# Nanobody mutations at the interface with acyl-CoA thioester hydrolase

Target, acyl-CoA thioester hydrolase: MTSTAIPHSFPIGIDPADIDFMGHVNNASYLKWVQAAVISHWQRLAPADAVASHLWVALKHEITYRKPAFLDDEVIATVLLEKVQGARAFYETIIRRGEDVLAEVRSSWCCLDAETLRPARLTDSVIEHFYPPRD

Starting nanobody, numbered sequentially along the chain: QVQLVESGGGMVQPGGSLRLSCAASGFTISSSNMSWVRRAPGKGPEWVSYIDGAFGLPIYADSVKGRFTISRDNAKNTLYLQMNSLKPEDTALYYCARIDIEDEEVTTYWGQGTQVTVSS

The two are predicted to dock like this:
Amino acid sequence: MTSTAIPHSFPIGIDPADIDFMGHVNNASYLKWVQAAVISHWQRLAPADAVASHLWVALKHEITYRKPAFLDDEVIATVLLEKVQGARAFYETIIRRGEDVLAEVRSSWCCLDAETLRPARLTDSVIEHFYPPRD
Amino acid sequence: QVQLVESGGGMVQPGGSLRLSCAASGFTISSSNMSWVRRAPGKGPEWVSYIDGAFGLPIYADSVKGRFTISRDNAKNTLYLQMNSLKPEDTALYYCARIDIEDEEVTTYWGQGTQVTVSS
């Protein structure tokens, strides 16, 4: 059985420093937004003791740029956990301005145990927090 | 060789401040994922703060937000943890760590730790 994880919406604060010479957000800034959004998702949904005992590091981002973003845009990142395999979590993040998709991102992350800072498998009880409760 | 040397620990009263330093050699702090982790007696280990190598964006554990600040001095190749409004529960051995990622594999390097004791 496959259920869809709880999505997380994260408002983006666009900094004037994100704007390139041509007046739109530079492509690297999207990665900054994705990392903040994914960490916010974890901190919002995971149990407090799991948040305290684990750290996440990004391994890979694959980004498709659809439309430029501008300083005055109201931008939202929507994060969705796609799957967990051992110590790795796989995310999709869609960056939008209203109905316009600005970027689509797929990311992989490694969960680290706070004691060793080495890869650590998440328990099923922690993972269940990212899915709607059963009926 | 990668080396991390912490300093700046000590004994302080509740409400006090300390600044921890982590002098790095064998790599460049400004491009590295770095973390502070603490181990309190009778409690499990806790990550305290993290700063990513690419953007220098700090992340804090909820227990320290608003009180601790991670920063780095690229000219001195040194990572800092400014700790304000210290509480007895901040008593711990504080470690600096480098989290290196190569070909999607994680390698971690640790300092020796510096003791922080908060008591009246």

All structures and outcomes here come from computed predictions rather than measurements.

## CDR2 and the target's helical face

In trial 1, the predicted consequence of L57M+I59L is stronger binding. Binder L57 rests against target K32, whereas the longer, more flexible M57 meets target Q35 and A36. Binder I59 packs against target I39, while its leucine replacement only grazes target I39 and Q43. In CDR3, binder E104 gains contact with target L59. Methionine may fit the helical surface better, but neither mutation is tested alone. Both carry forward into the incumbent, the best design so far.

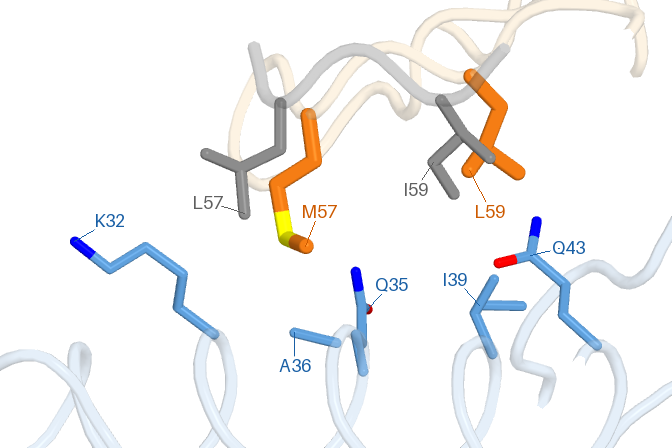
L57M+I59L beside target K32, Q35, A36, I39 and Q43, with old side chains gray, new ones orange and target residues blue. Only one of the repeated predictions is pictured each time, with dashes for its possible hydrogen bonds; a bond that most other predictions lack is treated as absent in the text.

In trial 2, S35N+F55Y in the binder greatly weakens predicted binding. The nanobody adopts a different pose, and Y55 makes no lasting contact, whereas F55 lies against target L31, K32 and Q35. Binder position 35 trades faint contact with target L55 and L117 for faint contact with target V57. Losing the aromatic packing is probably costly, though either mutation could drive the shift. The incumbent stays.

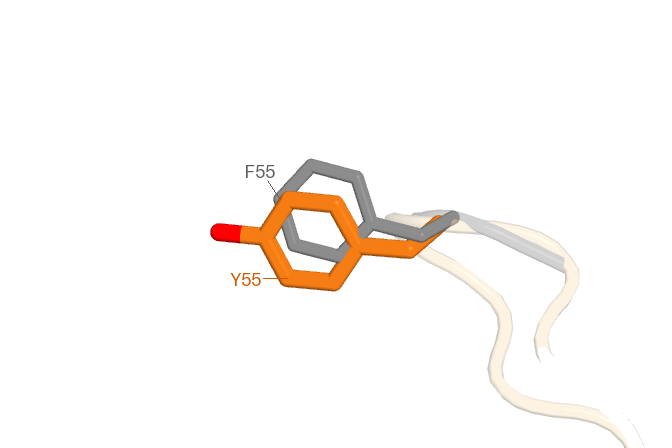
F55Y, with the earlier binder superimposed on the variant's pose.

## CDR3 and the hydrophobic patch around target L112

In trial 3, L59Y+V106I makes predicted binding weaker. Binder Y59 reaches target I39 more fully than leucine does, and binder F55 gains target A28. Binder I106 keeps valine's contacts with target L112 and P119 but loses C110. The larger side chain may sit less well in this patch, although the tyrosine could also be responsible. Neither is kept.

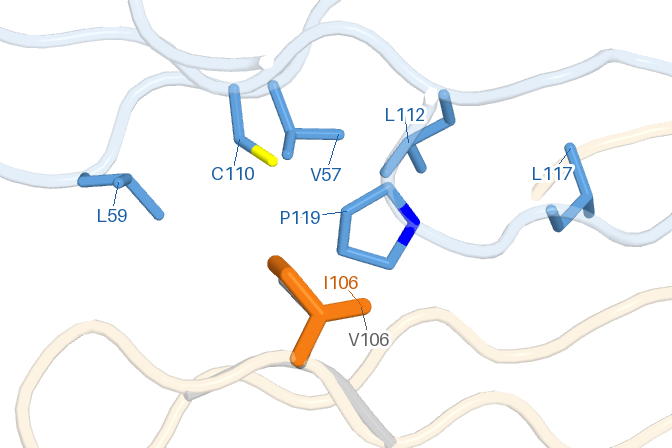
V106I among target V57, L59, C110, L112, L117 and P119.

In trial 4, the computed consequence of S35F+A97S is much weaker binding. Binder S35 lightly touches target L55 and L117, and binder A97 brushes the same L117. The variant cannot be placed reliably on the target. Phenylalanine may crowd a space suited to a small residue, or the new serine may be too polar beside a leucine. The pair is discarded.

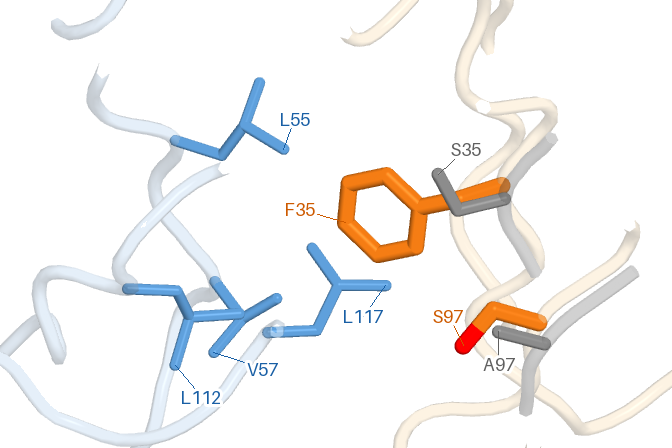
S35F+A97S near target L55, V57, L112 and L117.

## CDR3 and target R88

In trial 5, N33S+E104K+V106T in the binder sharply weakens modelled binding. In the incumbent, E104 forms a salt bridge and a backbone hydrogen bond with target R88 and leans on target L59. Binder V106 covers target C110, L112 and P119, while binder N33 skims target V57. The variant has no dependable pose and is dropped. Lysine plausibly repels the arginine, and threonine brings a hydroxyl to a nonpolar patch, but the three effects cannot be separated.

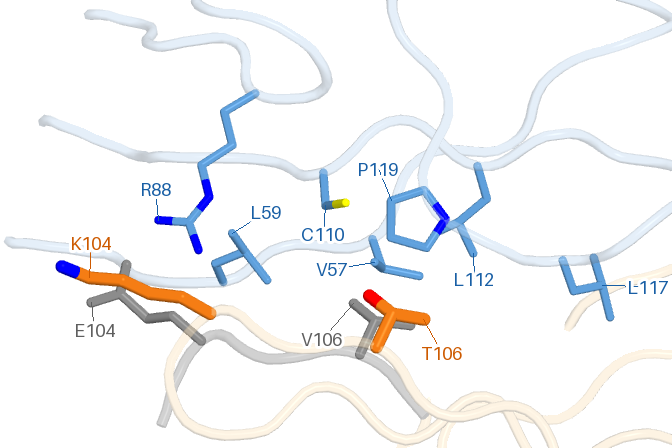
V106T and E104K, superimposed on the earlier design's pose, near target L59, R88, C110, L112 and P119.

In trial 6, E104D+V106L+T108V makes predicted binding far weaker. The mutations shorten the acid paired with target R88, enlarge the side chain facing target L112 and remove the hydroxyl of binder T108. That threonine packs against target L117 and hydrogen bonds to its backbone, a bond that a valine side chain cannot make. The variant's placement is too uncertain to show which change matters most. The incumbent stands.

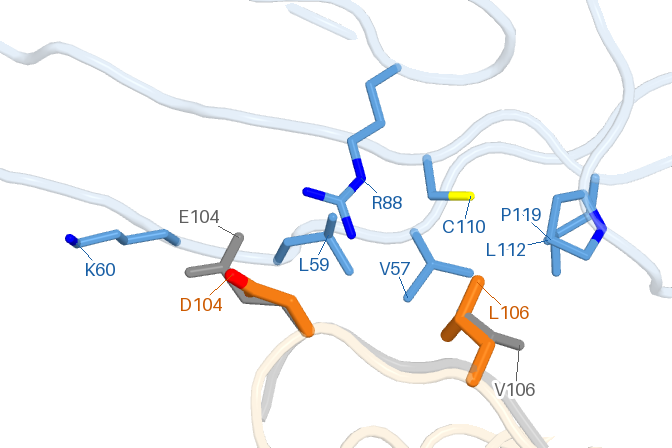
V106L and E104D near target L59, K60, R88, C110, L112 and P119.

## CDR1, CDR2 and neighboring contacts

In trial 7, the predicted consequence of P58T is stronger binding. Neither residue at binder position 58 holds a contact with the target, so direct contacts do not explain the gain. Elsewhere, binder E105 gains a salt bridge with target R88, and binder M57 loses target A36. Removing proline's backbone constraint may let the nanobody settle differently. T58 joins the incumbent.

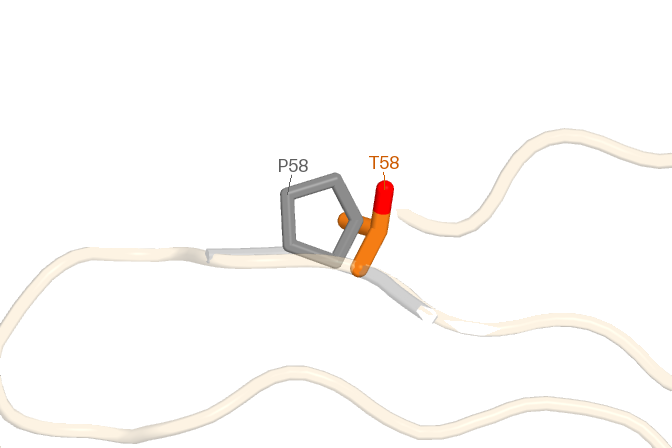
P58T, with no target residue close enough to draw.

In trial 8, N33Y+L59D in the binder weakens computed binding. Binder Y33 turns a faint contact with target V57 into packing and hydrogen bonds to the backbone of target A58, while binder M57 regains target A36. However, binder Y50 loses target V57, and binder F55 loses target K32. Binder D59 keeps only a light touch on target Q43, giving up those on I39 and L55. Tyrosine may displace its neighbor, or a charge may suit this mostly nonpolar edge poorly. Neither mutation is retained.

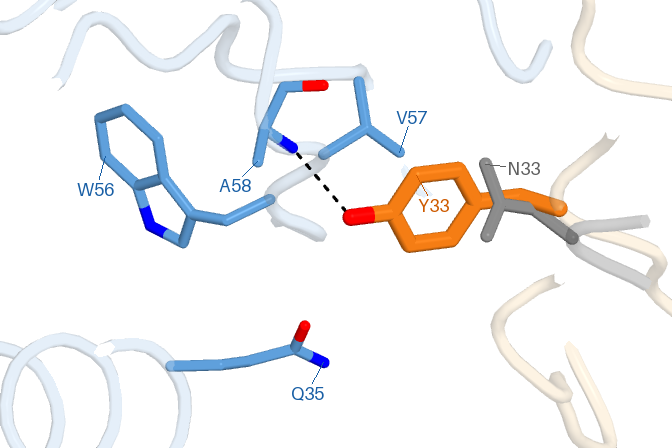
N33Y beside target Q35, W56, V57 and A58.

In trial 9, the modelled consequence of D52S+I99T+V106T is much weaker binding. In the incumbent, D52 hydrogen bonds to target Q35, while I99 and V106 together cover target C110, L112, L117 and P119. No reliable complex emerges for the variant, which is set aside. Burying two threonine hydroxyls against this hydrophobic patch is a likely cost, though D52S may contribute.

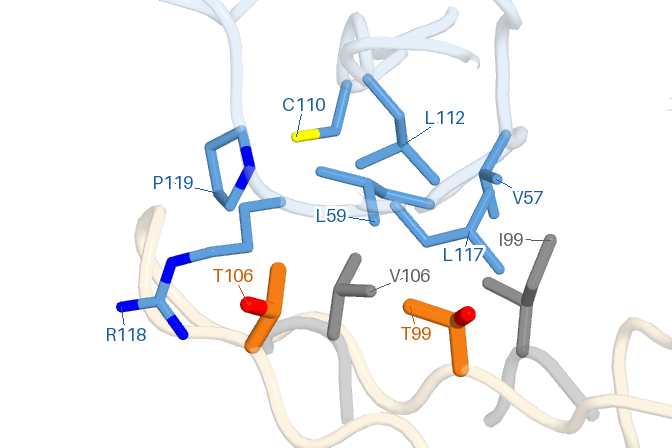
V106T and I99T among target V57, L59, C110, L112, L117 and P119.

In trial 10, T28N in the binder leaves predicted binding about as it is. This CDR1 position makes no consistent target contact with either side chain, so exchanging one small polar residue for another presumably matters little. The incumbent keeps T28.

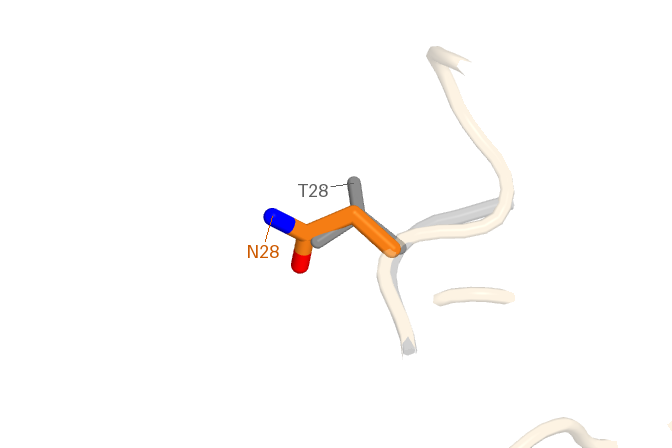
T28N, with no target residue near enough to appear.

In trial 11, D52T makes predicted binding weaker. Threonine keeps the hydrogen bond to target Q35 and also packs against it, while binder F55 loses that residue. Binder Y50 exchanges packing on target V57 for a hydrogen bond to the backbone of target W56, and binder M57 regains target A36. The branched side chain may disturb its aromatic neighbors, but these mixed changes give no clear explanation. The mutation is not adopted.

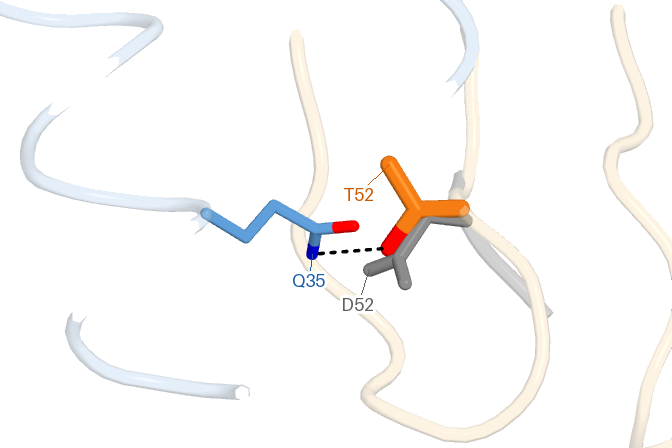
D52T beside target Q35.

## CDR3 and the target's strands

In trial 12, the computed consequence of N33A+M57F+E104D is far weaker binding. In the incumbent, N33 lies at the fringe of target V57, M57 rests on target I39, and E104 engages target L59 and R88. The variant finds no well-defined position. A rigid ring may fit the helical face less well than methionine, and aspartate shortens the acid's reach, but no single cause is established. The incumbent is unchanged.

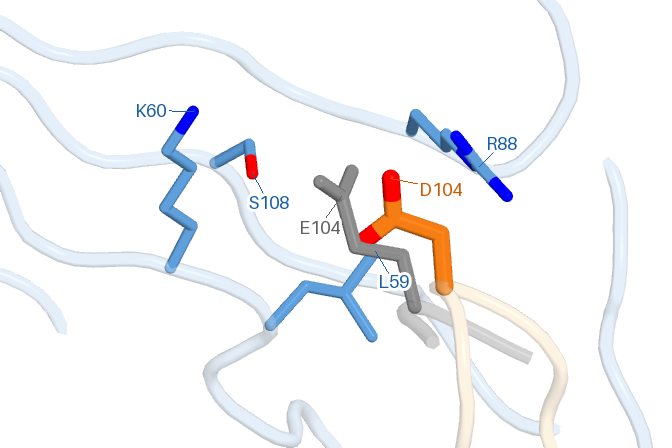
E104D near target L59, K60, R88 and S108.

In trial 13, E104D alone weakens predicted binding to the target. Aspartate keeps the salt bridge and backbone hydrogen bond with target R88 and packs against it, but no longer reaches target L59. Binder E105 loses its own salt bridge to that arginine, and binder Y50 loses target L55. Glutamate's extra methylene appears to supply both packing and the spacing that lets two acids share one arginine. The loss is smaller than in trials 6 and 12, suggesting that the other mutations there add to the cost. Binder E104 stays.

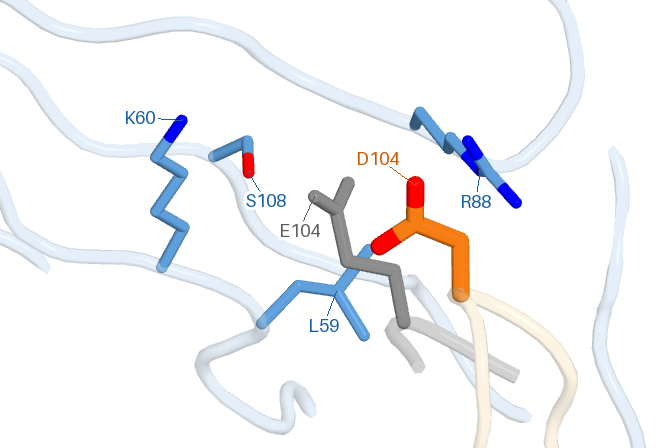
The single mutation E104D with target L59, K60, R88 and S108.

## Aromatic contacts around target Q35

In trial 14, F55Y+V106I makes modelled binding much weaker. Binder Y55 retains target L31, K32 and Q35, binder I106 retains target C110, L112 and P119, and binder M57 gains target Q35. The contacts therefore do not explain the loss. Each mutation also appears in an earlier unfavorable combination, but neither is isolated, and both are rejected.

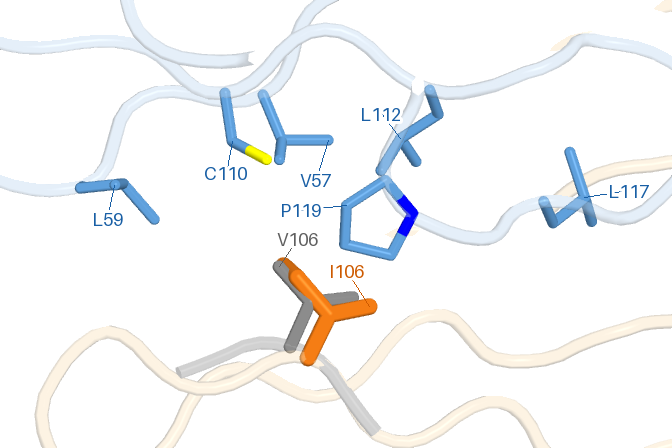
V106I beside target V57, L59, C110, L112, L117 and P119.

In trial 15, the predicted consequence of I29V+Y50I+D52Y is stronger binding. In place of aspartate's hydrogen bond to target Q35, binder Y52 packs across target Q35, I39 and V57 and hydrogen bonds to the backbone of target W56. The smaller binder I50 keeps target L55 but releases V57, and binder position 29 stays out of contact. Binder M57 gains target Q35 and A36, binder L59 gains target I39, and binder F55 loses target Q35. Moving the ring from position 50 to 52 plausibly lets it bridge helix and strand, although the gain belongs to the set. All three mutations are kept.

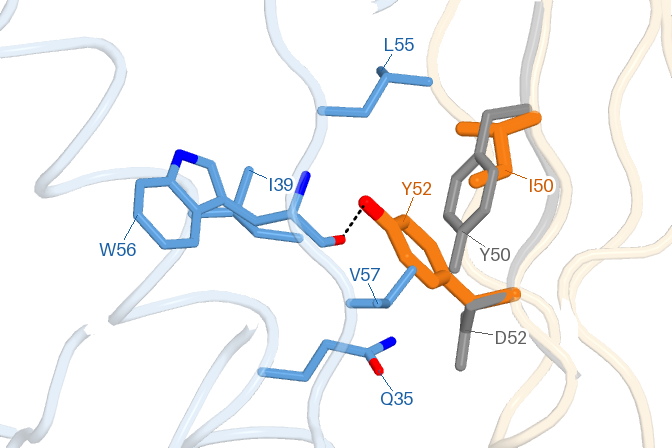
D52Y and Y50I with target Q35, I39, L55, W56 and V57.

## The assembled interface

The best design overall carries I29V+Y50I+D52Y+L57M+P58T+I59L. Its interface is modelled with confidence, and its predicted binding is far stronger than that of the starting nanobody.

Final sequence: QVQLVESGGGMVQPGGSLRLSCAASGFTVSSSNMSWVRRAPGKGPEWVSIIYGAFGMTLYADSVKGRFTISRDNAKNTLYLQMNSLKPEDTALYYCARIDIEDEEVTTYWGQGTQVTVSS

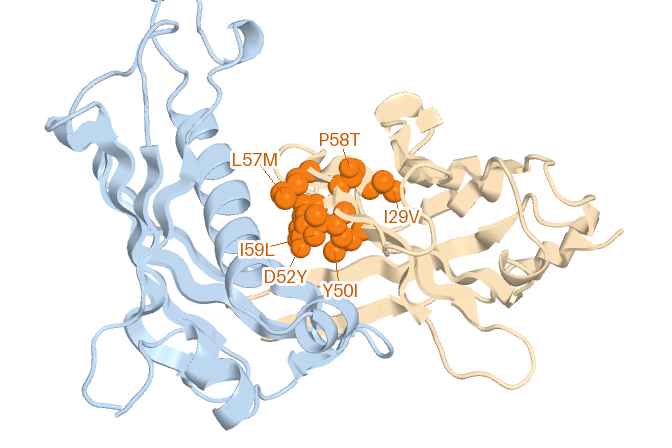
The final complex, with the target pale blue, the binder pale orange and side chains that differ from the start as orange spheres.

The predictions favor broad nonpolar coverage secured by a few polar contacts. On the target's helical face from A28 to I39, they favor binder F55, a flexible M57 and an aliphatic L59. Binder Y52, paired with the smaller I50, extends that coverage onto the target strand from L55 to V57. Threonine is preferred to proline at binder position 58, apparently through an indirect effect.

In CDR3, the favored design keeps aliphatic I99, I101 and V106 against target V57, L59, C110, L112, L117 and P119. Binder E104 and E105 share target R88, and binder T108 bonds to the backbone of target L117. Framework residues V37, P45, W47 and W110 add packing around target A114 to L117, though no trial varies them.

The predictions disfavor the single binder mutations E104D and D52T, even though each preserves its own polar contacts. On the less certain evidence of combinations, they also disfavor a positive charge at binder position 104, polar residues at 99 or 106, larger residues at 35 or 106, and tyrosine at 55.